# Minibinder mutants against a Streptococcus suis isochorismatase family protein

Target: KSALLVIDIQNLLVKEKPYVIEERLALWQDSITKARQAGLEVIHVRHHDQELVKGTADWEIHSLVAPLANEKIFDKTFNSAFKETGLHAYLQEKG

Starting binder, the first template: RRMVRLRLRVTDEDGSSRTFPVEMEEDGSAARVRAAGRTLRILPWGMSPEEMEALRETLRDFAALTSGIPAAAAELEPQ

Computed backbone of the complex, before any changes:
Amino acid sequence: KSALLVIDIQNLLVKEKPYVIEERLALWQDSITKARQAGLEVIHVRHHDQELVKGTADWEIHSLVAPLANEKIFDKTFNSAFKETGLHAYLQEKG
Amino acid sequence: RRMVRLRLRVTDEDGSSRTFPVEMEEDGSAARVRAAGRTLRILPWGMSPEEMEALRETLRDFAALTSGIPAAAAELEPQ
């Protein structure tokens, strides 16, 4: 079983990386589209901290890679997408 | 694009290590790891030391949690 994990593609972080970011966004969008077409579950992880404040426009996932309504989103505060997020339990539940 | 074959070496607190297969796009735009018959694909941000460290921490935790080992560190190695 496999899933696609999409991590930290959030408005503030995209604005902070101006070099080749347009190419990167296109590659991410293509990867997500292919995963959806192949039937992989697409799971999104969002970071928040004192700079990237939960609930703000800067914190939101970039519109070009926006989650579909049926796609799960986890919020994190550590580098690891698994630390204290419930992501691993979710993946085990889904198989 | 071409995939680079790597090994994720996960080391626990007593120094024991296990390796897990990893494939990564040459530009760092996507990675996947296999552990205990399961595959996770990840879209990392990029190839800077900070971005690669964040990727390693996520891969470590996936592999360790899926395999039931108490991981302390991880490194990516050429296969």
């Amino acid at each position: 079983k496999s899933a696609l994990l999409v991590i930290d593609i959030q408005n503030l972080l995209v604005k902070e990386k101006p070099y080749v970011i347009e190419e990167r966004l296109a590659l991410w969008q293509d990867s997500i589209t292919k995963a959806r077409q192949a039937g992989l579950e697409v799971i999104h992880v969002r970071h928040h901290d004192q700079e990237l404040v939960k609930g703000t426009a800067d914190w939101e996932i970039h519109s070009l890679v926006a989650p579909l309504a049926n796609e799960k989103i986890f919020d994190k505060t550590f580098n690891s997408a698994f630390k204290e997020t419930g992501l691993h339990a979710y993946l085990q539940e889904k198989g | 694009r071409r995939m680079v074959r790597l090994r994720l070496r996960v080391t626990d607190e007593d120094g024991s290590s296990r390796t897990f297969p990893v494939e990564m796009e040459e530009d760092g735009s996507a990675a996947r790891v296999r552990a205990a018959g399961r595959t996770l694909r990840i879209l990392p941000w990029g190839m800077s030391p900070e971005e690669m460290e964040a990727l390693r921490e996520t891969l470590r935790d996936f592999a360790a949690l899926t395999s039931g080992i108490p991981a302390a560190a991880a490194e990516l190695e050429p296969q």

All structures and shifts in binding were computed, and none was checked by experiment.

## Isoleucine in place of Phe62

The binder's helical Phe62 rested against the target's Phe82. With isoleucine, the binder was predicted to bind far more loosely. No reliable complex emerged, perhaps because the smaller, branched side chain could not replace ring-to-ring packing.

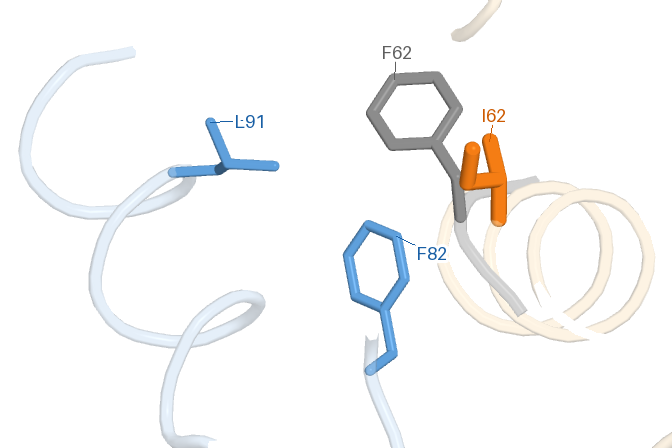
Isoleucine (orange) in place of Phe62 (gray), with target Phe82 and Leu91 (blue). Each close-up shows one of several predicted models, with close polar atoms joined by dashes; some don't hold up in repeat predictions, and the text doesn't count them.

## Isoleucine in place of Thr66

Thr66, on the same helix, hydrogen-bonded to target His88 through both backbone and side chain. With isoleucine, the modelled binder appeared to bind less tightly. Ile66 only grazed His88, suggesting that a larger, nonpolar group fitted poorly there.

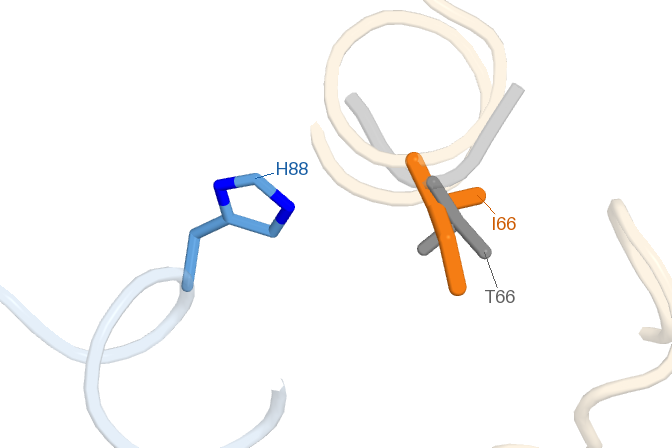
Isoleucine in place of Thr66, with target His88.

## Glutamine in place of Ile42, isoleucine in place of Phe62

Ile42, on the binder strand pairing with the target, lay against target Leu5 and Ile7; Phe62 met target Phe82. Once both changes were introduced, the predicted interaction weakened sharply. No dependable pose remained, but Ile62 alone had done that, leaving glutamine's effect unknown.

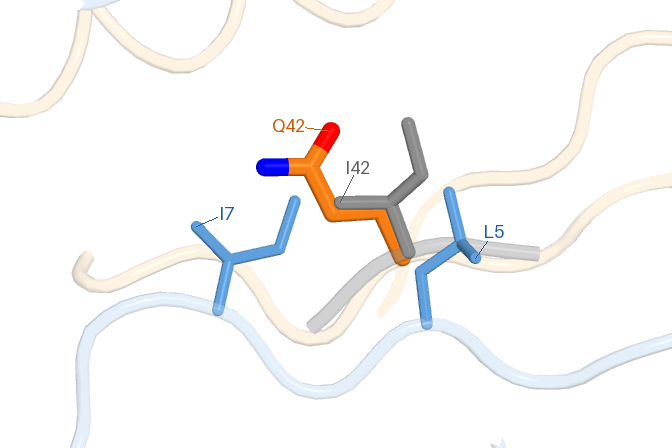
Glutamine in place of Ile42, with target Leu5 and Ile7.

## Glutamate in place of Ile42, lysine in place of Asp61

Ile42 covered target Leu5 and Ile7, while helical Asp61 hydrogen-bonded to target Ser80 and touched Phe82. Judged against the template, this mutant's predicted hold was far looser. Its placement was uncertain; a charge on the hydrophobic strand or the charge reversal near Ser80 could have been responsible.

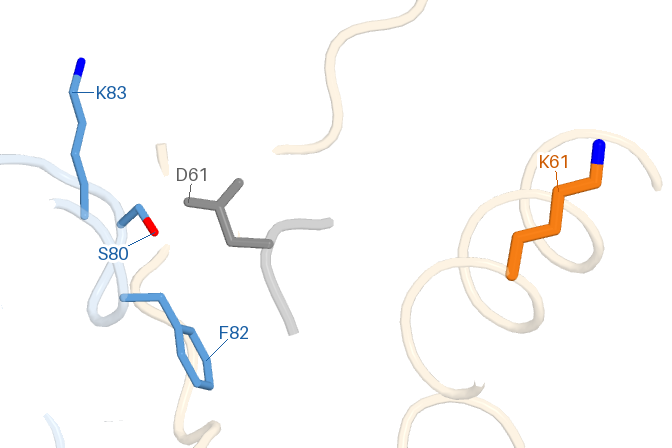
Lysine in place of Asp61, overlaid on the template's pose, with target Ser80, Phe82 and Lys83.

## Glutamate in place of Arg38, leucine in place of Phe62

Arg38, on the pairing strand, hydrogen-bonded to the backbone of target Gly95; Phe62 contacted target Phe82. Together, the changes were a large setback for predicted binding. No trustworthy pose resulted. Losing the ring may have mattered again, though glutamate's share could not be separated.

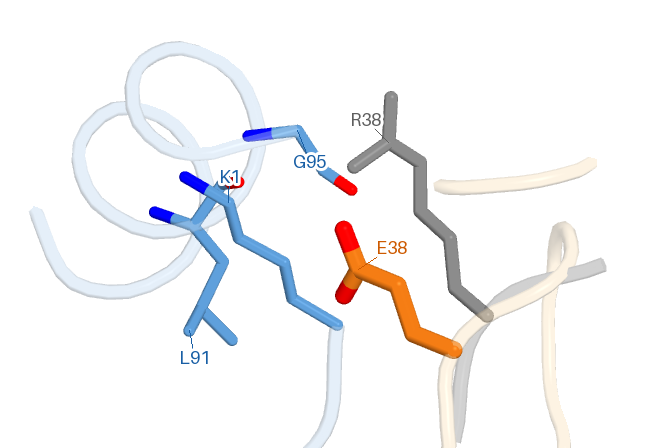
Glutamate in place of Arg38, with target Lys1, Leu91 and Gly95.

## Leucine in place of both Asp27 and Arg38

The backbone of loop residue Asp27 hydrogen-bonded to target Arg24, and Arg38 reached target Gly95. Built into the template, the leucines greatly loosened computed binding. Neither kept a stable target contact. Binder Gly28, Pro44 and Trp45 also lost hydrogen bonds, which added strand pairing and packing apparently did not offset.

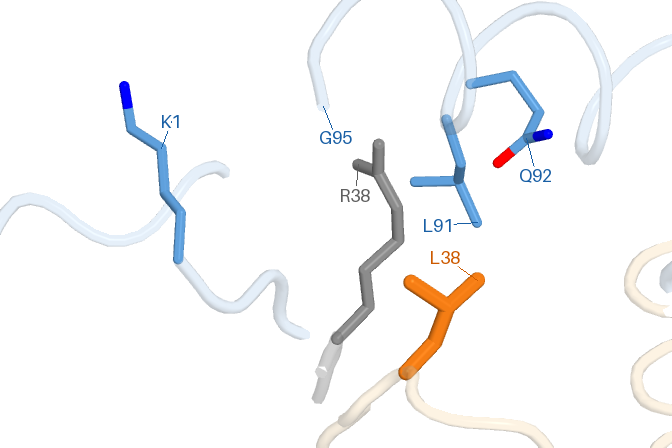
Leucine in place of Arg38, with target Lys1, Leu91, Gln92 and Gly95.

## Tryptophan in place of Leu43

Leu43, on the pairing strand, nestled among target Leu4, Val6, Trp28, Ser31 and Ile32, its backbone bonded to Leu5. The tryptophan mutant was predicted to bind far more loosely. It had no convincing pose, probably because the indole was too bulky for this pocket.

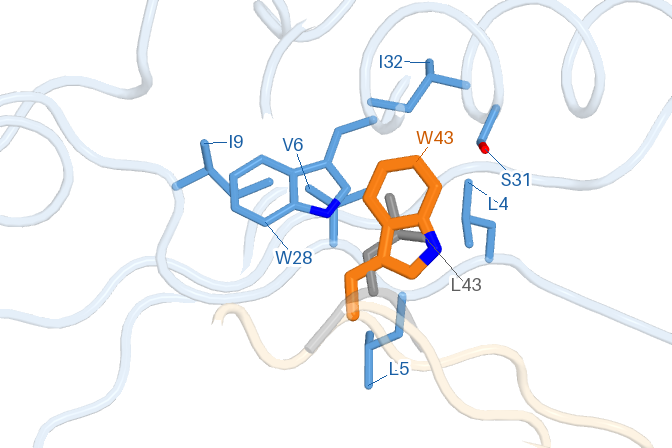
Tryptophan in place of Leu43, with target Leu4, Val6, Trp28 and Ile32.

## Serine in place of Ile42, arginine in place of Glu57

Ile42 contacted target Leu5 and Ile7; helical Glu57 lay against target Asn79 and Ser80. With both changes, the modelled binder appeared to bind much less tightly. The complex could not be reliably placed. Serine offered little hydrophobic surface and arginine reversed a charge, so either might have contributed.

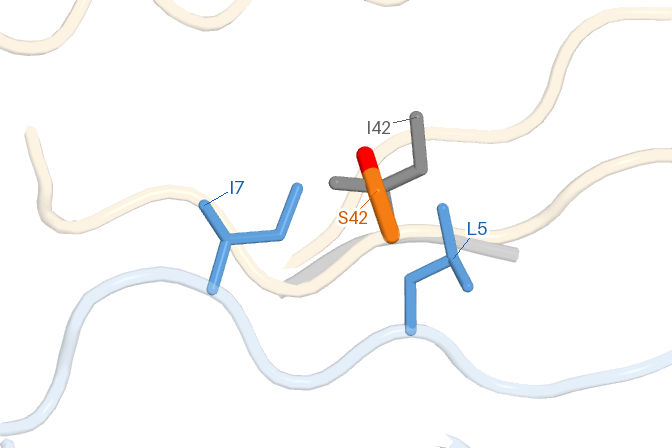
Serine in place of Ile42, with target Leu5 and Ile7.

## Valine in place of Met24

Met24, on another binder strand, had no lasting target contact. Once valine was introduced, the predicted interaction persisted essentially unaltered. Val24 also stayed clear of the target, and contact shifts elsewhere seemingly balanced out.

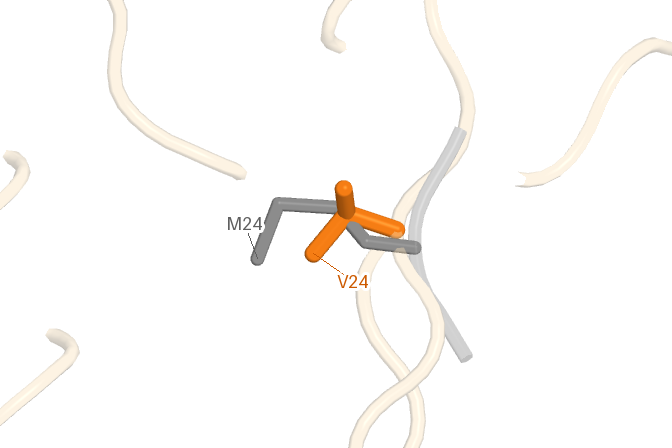
Valine in place of Met24, with no target residue close enough to draw.

## Isoleucine in place of Leu43

Leu43 occupied the pocket between the target's strand and its Trp28 helix. Against the template, the isoleucine mutant's computed hold was neither firmer nor looser. Ile43 kept the packing except at Ser31 and added a backbone bond to target Ile7, while binder Pro44 and Trp45 lost hydrogen bonds. Matching size probably explained the tolerance.

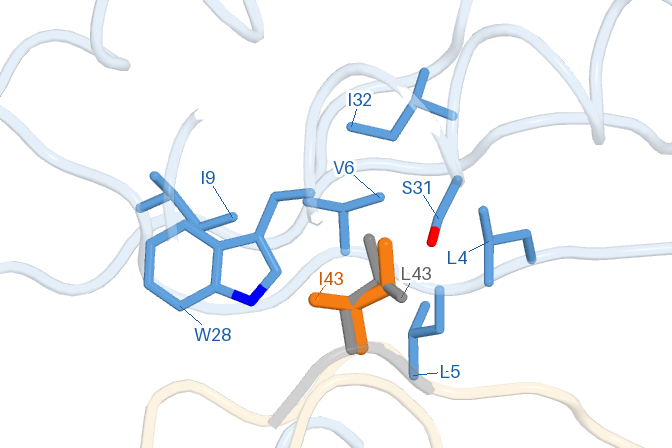
Isoleucine in place of Leu43, with target Leu4, Val6, Trp28, Ser31 and Ile32.

## Tyrosine in place of both Ser29 and Ile42

Loop residue Ser29 brushed target Arg24, Leu27 and Trp28; Ile42 touched target Leu5 and Ile7. The tyrosines were a setback for predicted binding. Tyr29 met target Leu27, but Tyr42 kept only Ile7, and binder Gly28 lost its bond to target Arg24. Either ring may have disturbed the fit.

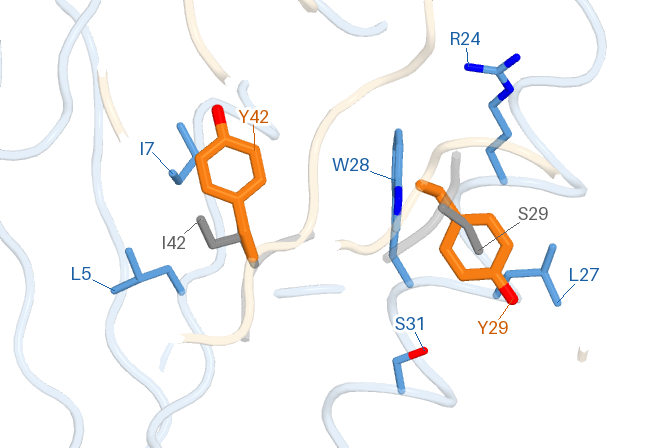
Tyrosines in place of Ser29 and Ile42, with target Leu5, Ile7, Arg24, Leu27 and Trp28.

## Methionine in place of Leu43, alanine in place of Phe62

Leu43 filled the pocket by target Trp28, and Phe62 adjoined target Phe82. Engineered into the template, these changes loosened predicted binding severely. No credible pose survived. Like every Phe62 replacement, alanine removed the ring, so methionine was not necessarily at fault.

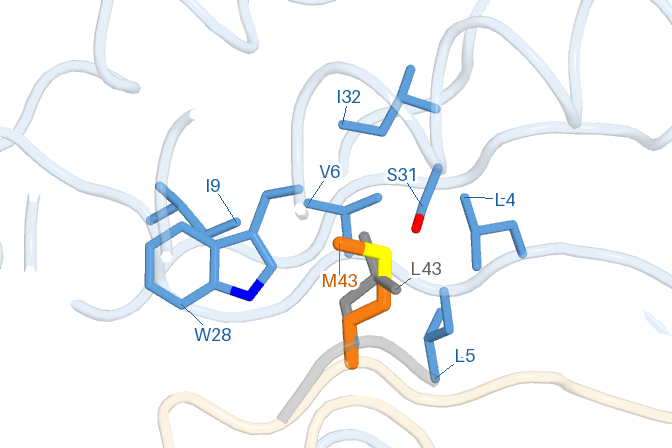
Methionine in place of Leu43, with target Leu4, Val6, Trp28 and Ile32.

## Leucine in place of Thr66

Thr66 hydrogen-bonded to target His88. The leucine mutant was predicted to bind more loosely. Leu66 made no persistent target contact, again suggesting that larger hydrophobic residues were unsuited here.

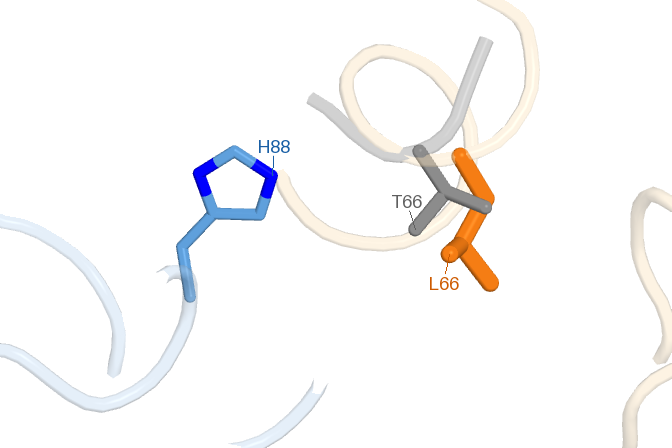
Leucine in place of Thr66, with target His88.

## Alanine in place of Arg41, serine in place of Thr66

Arg41 paired its backbone with target Ala3 and Leu5 and touched target Leu4 and Leu40; Thr66 bonded to target His88. With both changes, the modelled binder appeared to bind more tightly, and this mutant became the template.

Ala41 kept the pairing and the Leu4 contact, and Ser66 retained the His88 bonds, although binder Arg38 lost its bond to target Gly95. Removing a long, charged side chain from hydrophobic surroundings may have helped, but neither change was tested alone.

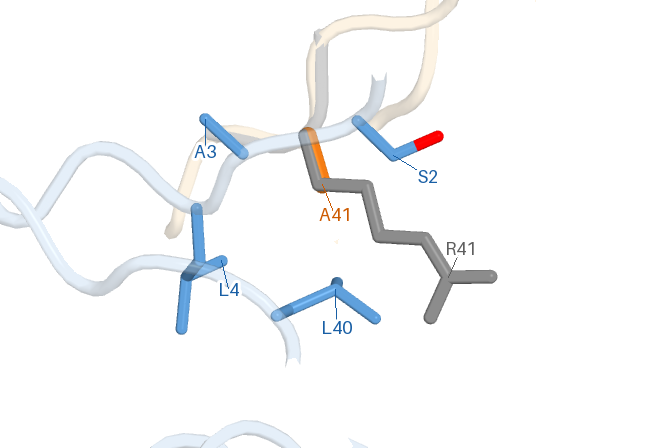
Alanine in place of Arg41, with target Ser2, Ala3, Leu4 and Leu40.

## Leucine in place of Trp45

Trp45, in the loop after the pairing strand, touched target Asp8, Leu13, Val14, Lys17 and Trp28. It hydrogen-bonded to the target's Ile7 backbone and, through its own backbone, to Arg24. Once leucine was introduced, the predicted interaction strengthened, and this mutant became the template.

Leu45 kept the packing except at Val14 but lost those hydrogen bonds. Binder Glu57 gained a bond to target Asn79, while Ser66 lost its side-chain bond to His88. The contacts did not clearly explain the gain; leucine may have fitted with less strain.

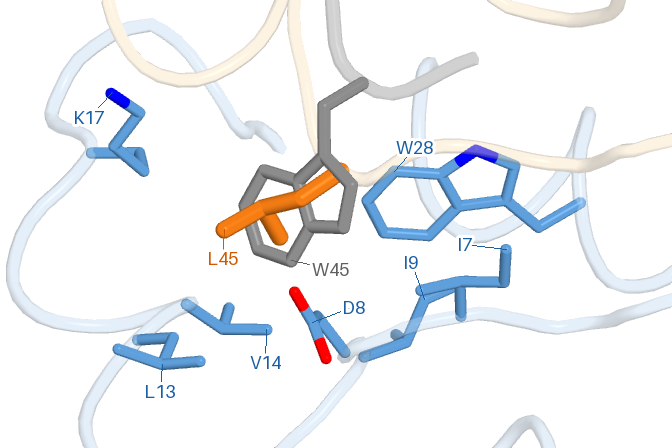
Leucine in place of Trp45, with target Ile7, Asp8, Leu13, Val14, Lys17 and Trp28.

## Isoleucine in place of Arg38

Arg38 now only skimmed target Gln92 and Gly95. Judged against the template, the isoleucine mutant's predicted hold was looser. Ile38 grazed target Lys1, binder Thr39 paired with target Lys1 and Ala3, and Ser66 regained its side-chain bond to His88. These contacts left the decline unexplained.

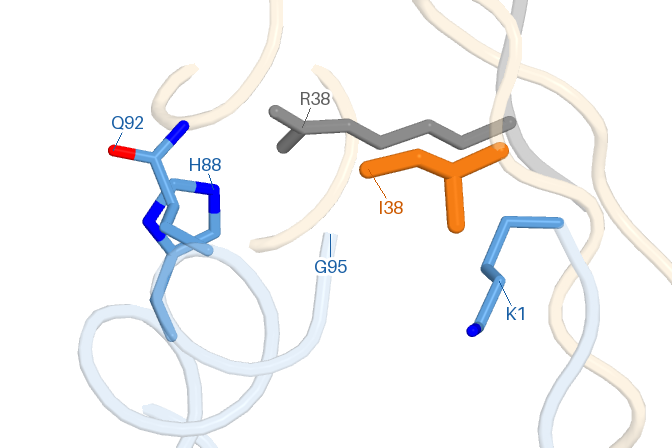
Isoleucine in place of Arg38, with target Lys1, His88, Gln92 and Gly95.

## Serine in place of Ala72

Ala72, on a later binder strand, made no steady contact with the target. Serine was a neutral change for predicted binding. It too stayed off the interface, which probably explained the result.

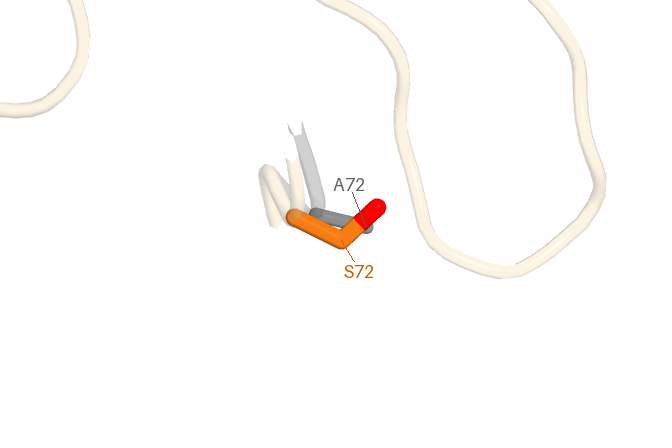
Serine in place of Ala72, with no target residue near enough to show.

## The final design

The best design carried alanine in place of Arg41, leucine in place of Trp45 and serine in place of Thr66. It was predicted to bind far better than the starting binder, with a confidently modelled interface.

Final sequence: RRMVRLRLRVTDEDGSSRTFPVEMEEDGSAARVRAAGRTLAILPLGMSPEEMEALRETLRDFAALSSGIPAAAAELEPQ

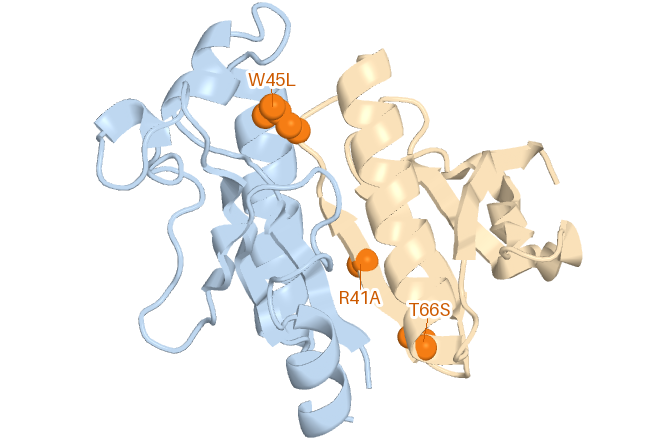
The final complex, with the target pale blue, the binder pale orange and the changed side chains as orange spheres.

## What the predictions favored

The predictions favored a binder strand whose positions 41 and 43 paired with target Ala3, Leu5 and Ile7. Alanine sufficed at binder position 41, leucine or isoleucine suited the pocket at 43, and leucine was preferred to tryptophan at 45. Leu40 and Ile42 supplied hydrophobic packing, though Ile42 was only ever replaced alongside other changes.

On the binder helix, they favored phenylalanine at 62 against target Phe82, and a small polar residue at 66 beside His88. The retained Glu57, Thr58 and Asp61 hydrogen-bonded to target Asn79, Ala81 and Ser80, and Glu51 formed a salt bridge with target Lys17.

The predictions argued against losing the ring at 62, tryptophan at 43, and leucine or isoleucine at 66. Every mutant replacing Arg38 also fared worse, for unclear reasons. Polar residues or tyrosine at 42, and positive charges at 57 or 61, remained suspect without being individually tested.